# Side-chain changes in a minibinder against a putative NrdI protein

Target, a putative NrdI protein from Bacilli: MAKIVYYSQTGQTRKYVHKVKQYQAIEITPSNFEIEMNEPFILVMPSYEPNIHPIVTDTAAEFLETKCNLTLCKGLFGVGNRNFANLFCITAKVLAKEYNLPLLHQLEFQGTASDVTKLEEELKLIEQI

Starting minibinder, 63 residues: GPTPEEKAIVEETLGILQRVLPKRKSKAGKLLVQVIIEILKANPDNLDVLKRLKVMAEEIEAQ

All structures and outcomes here were predicted by computation, and none was measured in an experiment.

## The site

The target offered a hydrophobic surface formed by Ile52, Pro54, Phe84, Leu87, Ile90 and Val94, alongside the charged Glu49, Asp58, Lys97 and Glu98. The starting binder covered it with Leu31, Leu32, Val35 and Ile39 from helix 2, and Met56 and Ile60 from helix 3. Binder Arg52 formed a salt bridge with target Glu49, while binder Ser26 hydrogen-bonded to target Asp58.

Each variant was made from the running best, initially the starting design, and compared with it.

## Ala28His

Ala28His, in binder helix 2, scored below the starting design. Alanine had rested against target Glu98, but the variant could not be placed reliably on the target. An imidazole ring may have needed more room than the position offered.

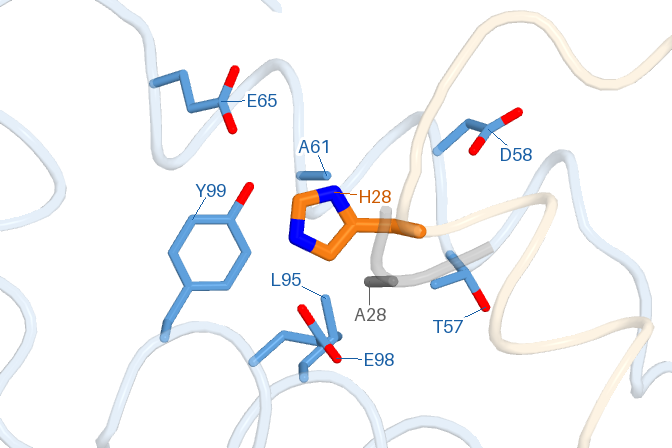
Ala28His near target Asp58, Ala61, Leu95 and Glu98, with the old side chain gray, the new one orange and target residues blue. These views use one predicted model apiece and draw its polar contacts as dashes; the text follows the consensus of the predictions, so the two can differ.

## Lys27Tyr

One residue earlier, Lys27Tyr also scored below the running best. Lysine had lain against target Glu98, so losing its positive charge may have been costly. The variant's modelled position was too uncertain to confirm this.

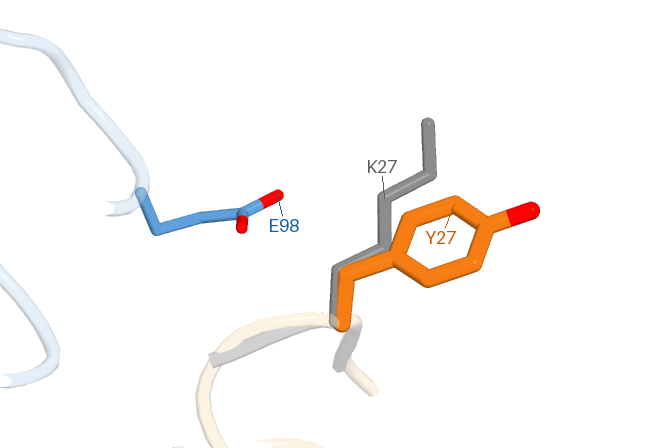
Lys27Tyr beside target Glu98.

## Met56Arg

With Met56Arg in helix 3, the binder scored below the running best. Methionine had contacted target Glu49, Ile52 and Leu87, and no dependable arrangement emerged for arginine. Despite the nearby glutamate, this partly hydrophobic spot probably suited a neutral side chain better.

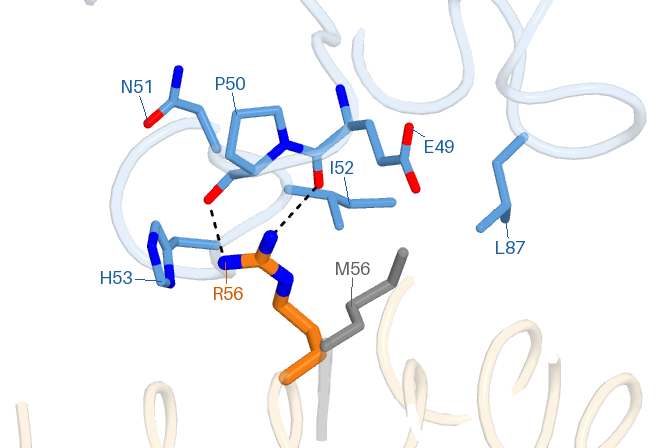
Met56Arg among target Glu49, Ile52, His53 and Leu87.

## Ala28Phe

Ala28Phe scored below the running best. It replaced the methyl group next to target Glu98 with a large aromatic side chain and left the binding geometry unresolved. Since polar and nonpolar rings both fared poorly here, size was the likelier problem.

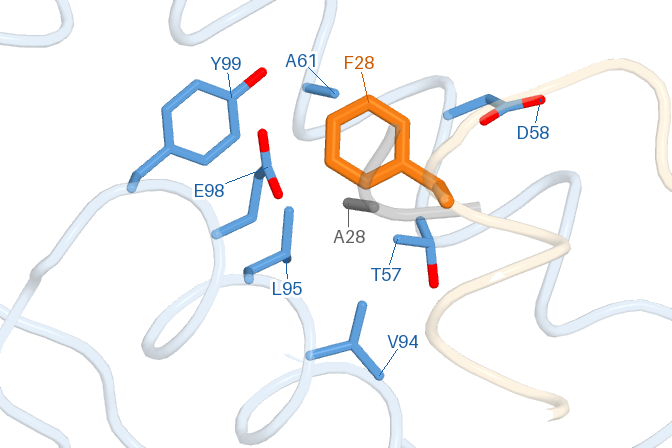
Ala28Phe with target Ala61, Val94, Leu95 and Glu98.

## Leu32Arg

The helix 2 change Leu32Arg scored below the running best. Leucine had nestled among target Ile52, Pro54 and Ile90. The variant gave no trustworthy complex, plausibly because burying a charge among these nonpolar residues was unfavorable.

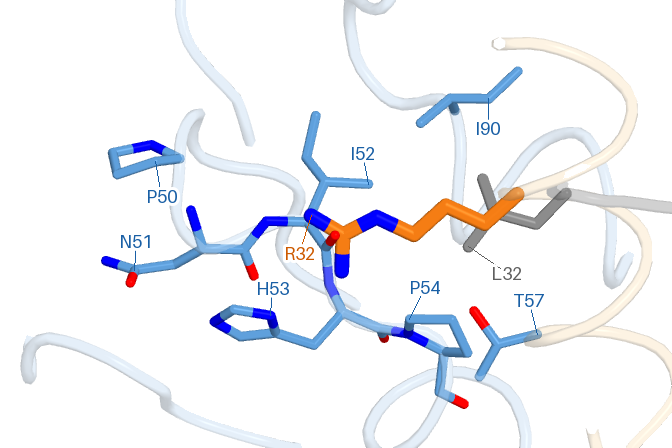
Leu32Arg, overlaid on the earlier design's pose, near target Ile52, Pro54 and Ile90.

## Gln63Tyr

At the binder's C-terminus, Gln63Tyr scored about level with the running best and was not kept. Glutamine had touched and hydrogen-bonded to target His53, whereas tyrosine leaned on target Ile55. Binder Ser26 also lost its packing against target Asp58. The gain and losses may have roughly cancelled.

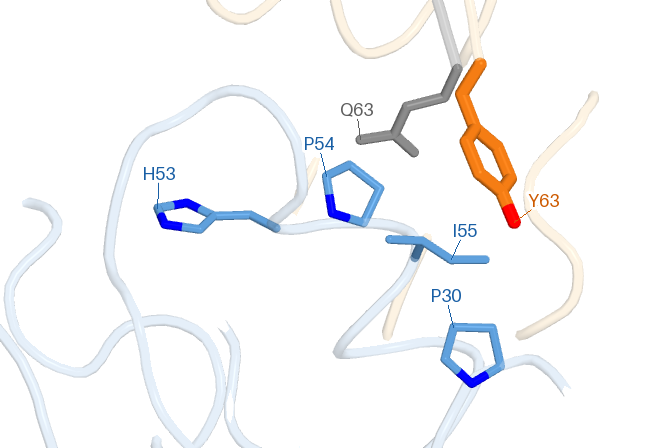
Gln63Tyr near target His53, Pro54 and Ile55.

## Ser26Thr

Ser26Thr, in the loop before helix 2, scored far above the starting design and became the running best. Threonine retained serine's side-chain hydrogen bond and packing with target Asp58, and also reached target Ala61. The backbone hydrogen bond to Asp58 was absent from this model, as was the contact between binder Lys27 and target Glu98. Threonine's extra methyl group probably filled a small gap while its hydroxyl preserved the polar anchor.

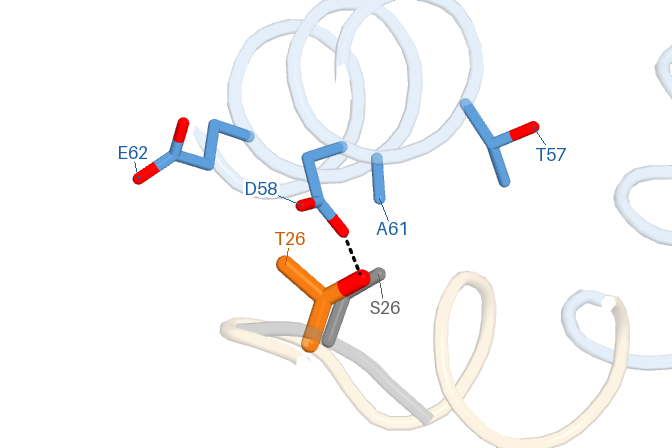
Ser26Thr beside target Asp58 and Ala61.

## Leu31Phe

Leu31Phe, in helix 2, scored below the new running best. Both side chains lay against target Val94 and Lys97, so the contacts did not explain the difference. The rigid ring may simply have fitted less comfortably.

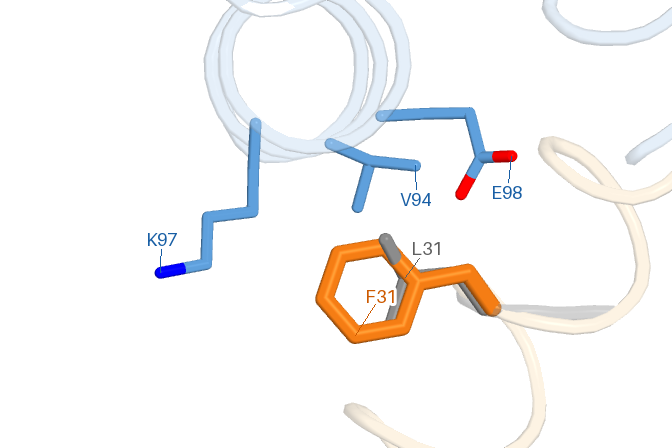
Leu31Phe with target Val94, Lys97 and Glu98.

## Thr26Asn

Back in the loop, Thr26Asn scored below the running best. Asparagine still touched target Asp58 but lost both the hydrogen bond to it and the contact with target Ala61. Polarity alone seemed insufficient here: serine and threonine had each placed a hydroxyl where the aspartate could accept a hydrogen bond.

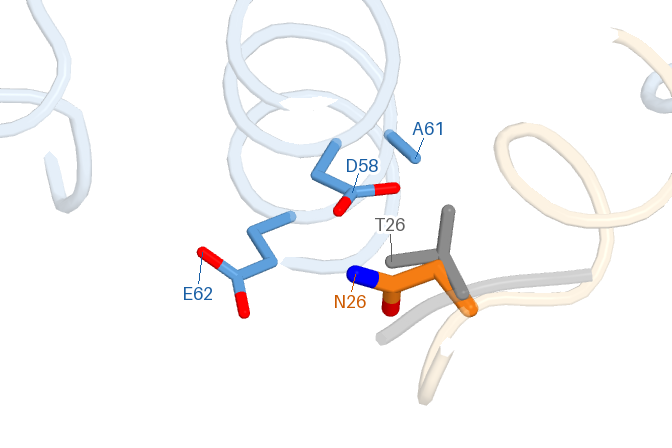
Thr26Asn near target Asp58, Ala61 and Glu62.

## Glu59Asn

Glu59Asn, in helix 3, scored far above the running best and was carried forward with Thr26. Glutamate had only grazed target Pro50, whereas asparagine hydrogen-bonded to its backbone. An amide can donate a hydrogen bond to a backbone carbonyl, which a charged carboxylate cannot, and this likely contributed.

Distant contacts shifted too and may have shared in the effect. Target Asp58 gained a salt bridge with binder Arg24 and a hydrogen bond from the backbone of binder Lys25. Binder Val33 met target Pro54, while binder Leu31 drew away from target Lys97.

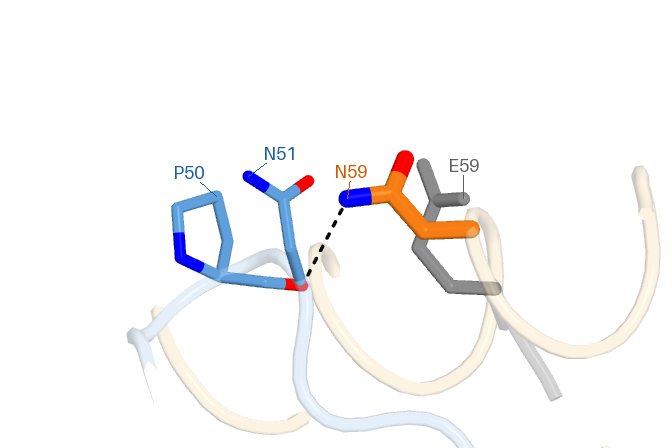
Glu59Asn beside target Pro50 and Asn51.

## Gln63Met

Gln63Met scored about the same as the running best, so glutamine stayed. By this stage glutamine merely rested against target His53, and methionine did likewise. Together with the tyrosine variant, this suggested a tolerant terminal position.

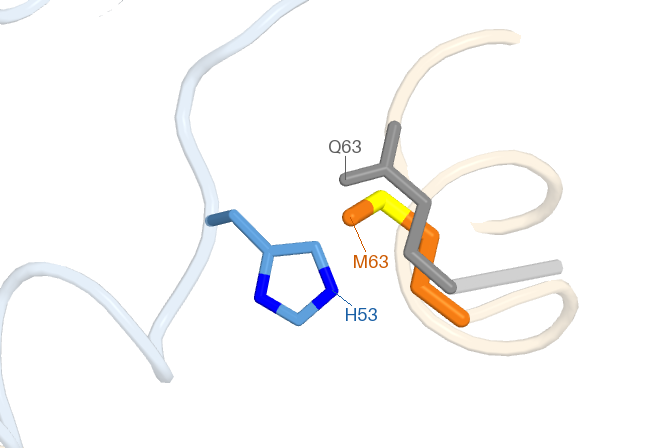
Gln63Met next to target His53.

## Gly29Ser

With Gly29Ser in helix 2, the binder scored above the running best and replaced it. Glycine had made only marginal contact with target Pro54, Thr57 and Asp58. Serine pressed against the first two and hydrogen-bonded to the third, apparently filling a small space with a suitably polar group.

Nearby, binder Arg24 and Lys25 gave up their bonds to target Asp58, and Lys25 formed a salt bridge with target Glu62. Binder Leu31 regained target Lys97, and binder Val33 left target Pro54.

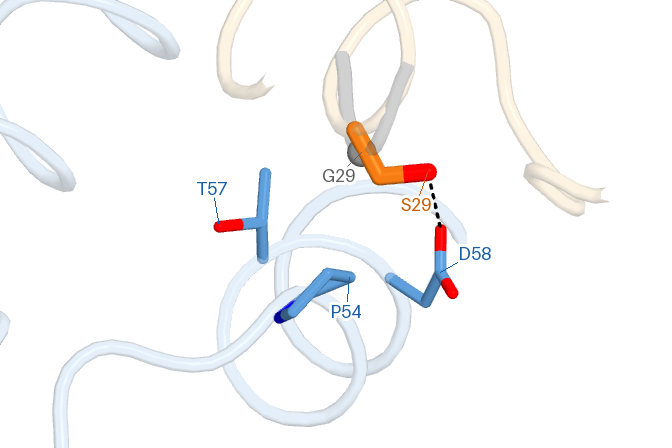
Gly29Ser with target Pro54, Thr57 and Asp58.

## Val49Ile

Val49Ile, in binder helix 3, scored on a par with the running best and was set aside. Either side chain contacted target Phe84, and the added carbon found no new partner.

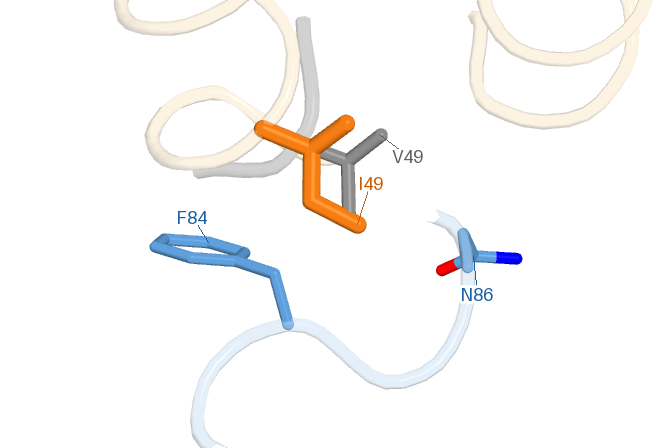
Val49Ile near target Phe84 and Asn86.

## Leu32Val

Leu32Val scored below the running best. Leucine had spanned target Ile52, Pro54, Ile90 and Val94, but valine reached only Thr57 and Val94. Elsewhere, binder Lys27, Val33 and Ile60 picked up target Glu98, Pro54 and His53 respectively, and binder Leu31 lost target Lys97. Taken with the arginine variant, this suggested that the position needed reach as well as hydrophobicity.

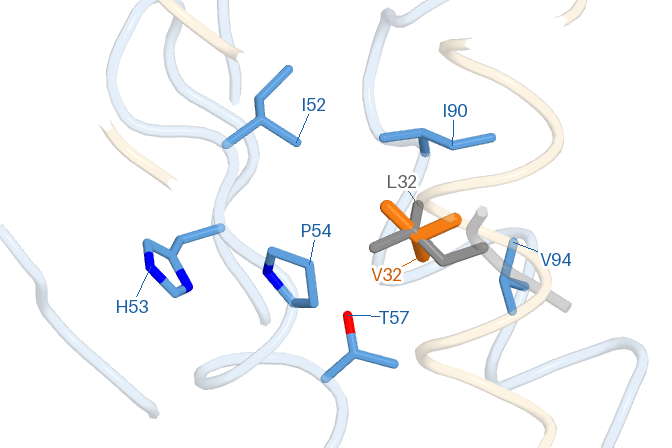
Leu32Val among target Ile52, Pro54, Thr57, Ile90 and Val94.

## Ile39Lys

Farther along helix 2, Ile39Lys scored below the running best. Lysine kept isoleucine's contacts with target Asn86 and Leu87 and added a hydrogen bond to the Asn86 backbone. However, binder Arg52 and Leu53 came away from target Phe84, Leu53 replaced binder Met56 against target Leu87, and binder Ile60 met target His53. Disturbed hydrophobic packing may have outweighed the new bond.

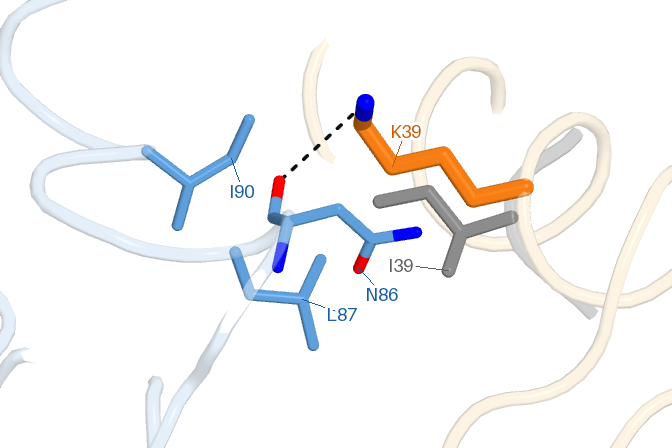
Ile39Lys beside target Asn86, Leu87 and Ile90.

## Leu31Arg

Leu31Arg scored roughly even with the running best and was not adopted. Arginine preserved the contacts with target Val94 and Lys97 and added a salt bridge to target Glu98. That pairing perhaps only repaid the cost of stripping water from the charges and ordering a flexible side chain.

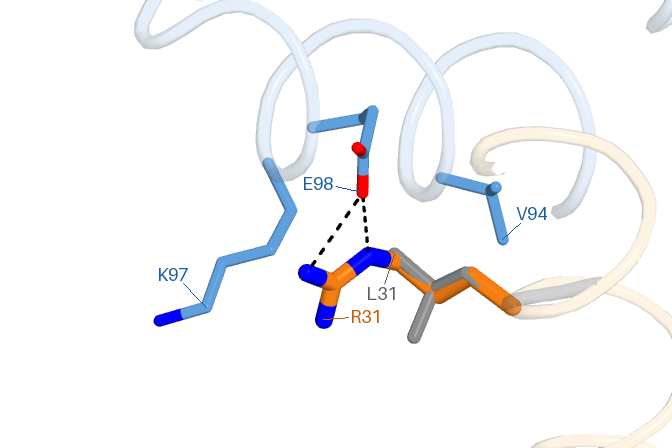
Leu31Arg with target Val94, Lys97 and Glu98.

## Val35Glu

Val35Glu, in helix 2, scored about level with the running best, and valine was retained. The change exchanged nonpolar contact with target Ile90 for a salt bridge with target Lys97, apparently an even trade.

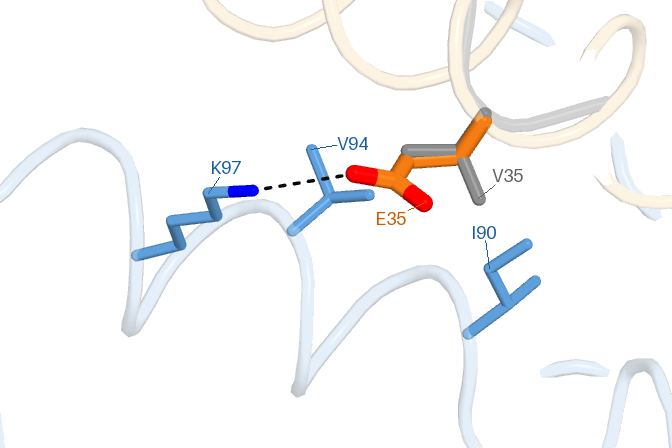
Val35Glu near target Ile90, Val94 and Lys97.

## The overall best: Ser26Thr, Gly29Ser and Glu59Asn

The best design carried these three changes and scored far above the start, with a confidently predicted interface.

Its sequence: GPTPEEKAIVEETLGILQRVLPKRKTKASKLLVQVIIEILKANPDNLDVLKRLKVMAENIEAQ

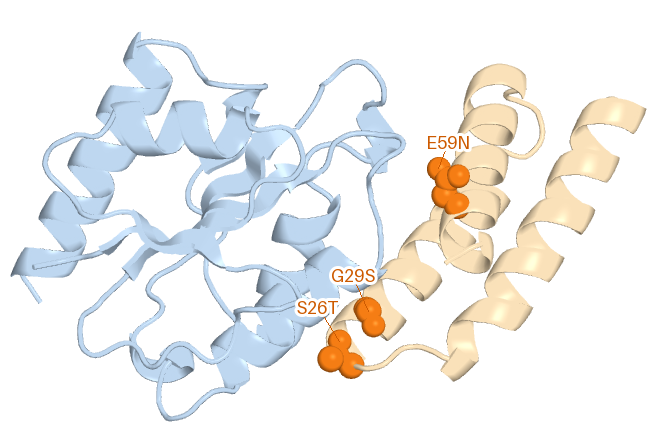
The whole final complex, with the target pale blue, the binder pale orange and side chains that differ from the start as orange spheres.

## What this target wants from a binder

The predictions favored small hydroxyl-bearing side chains around target Asp58: threonine at binder position 26, which also reached target Ala61, and serine at 29. They strongly preferred asparagine to glutamate at binder position 59, although its hydrogen bond to target Pro50 was not among the final contacts, leaving the reason uncertain.

On the hydrophobic surface, they favored keeping binder Leu32, Ile39 and Met56, nonpolar residues that together covered target Ile52, Pro54, Leu87, Ile90 and Val94. Binder Arg52 paired with target Glu49 and lay against target Phe84, but was never varied. Binder positions 35, 49 and 63 tolerated the changes tried, and 31 accepted leucine or arginine, though new salt bridges from 31 or 35 brought no clear predicted gain.

The predictions argued against rings at binder position 28, tyrosine at 27, phenylalanine at 31, asparagine at 26, the shorter valine at 32, and positive charges at 32, 39 or 56.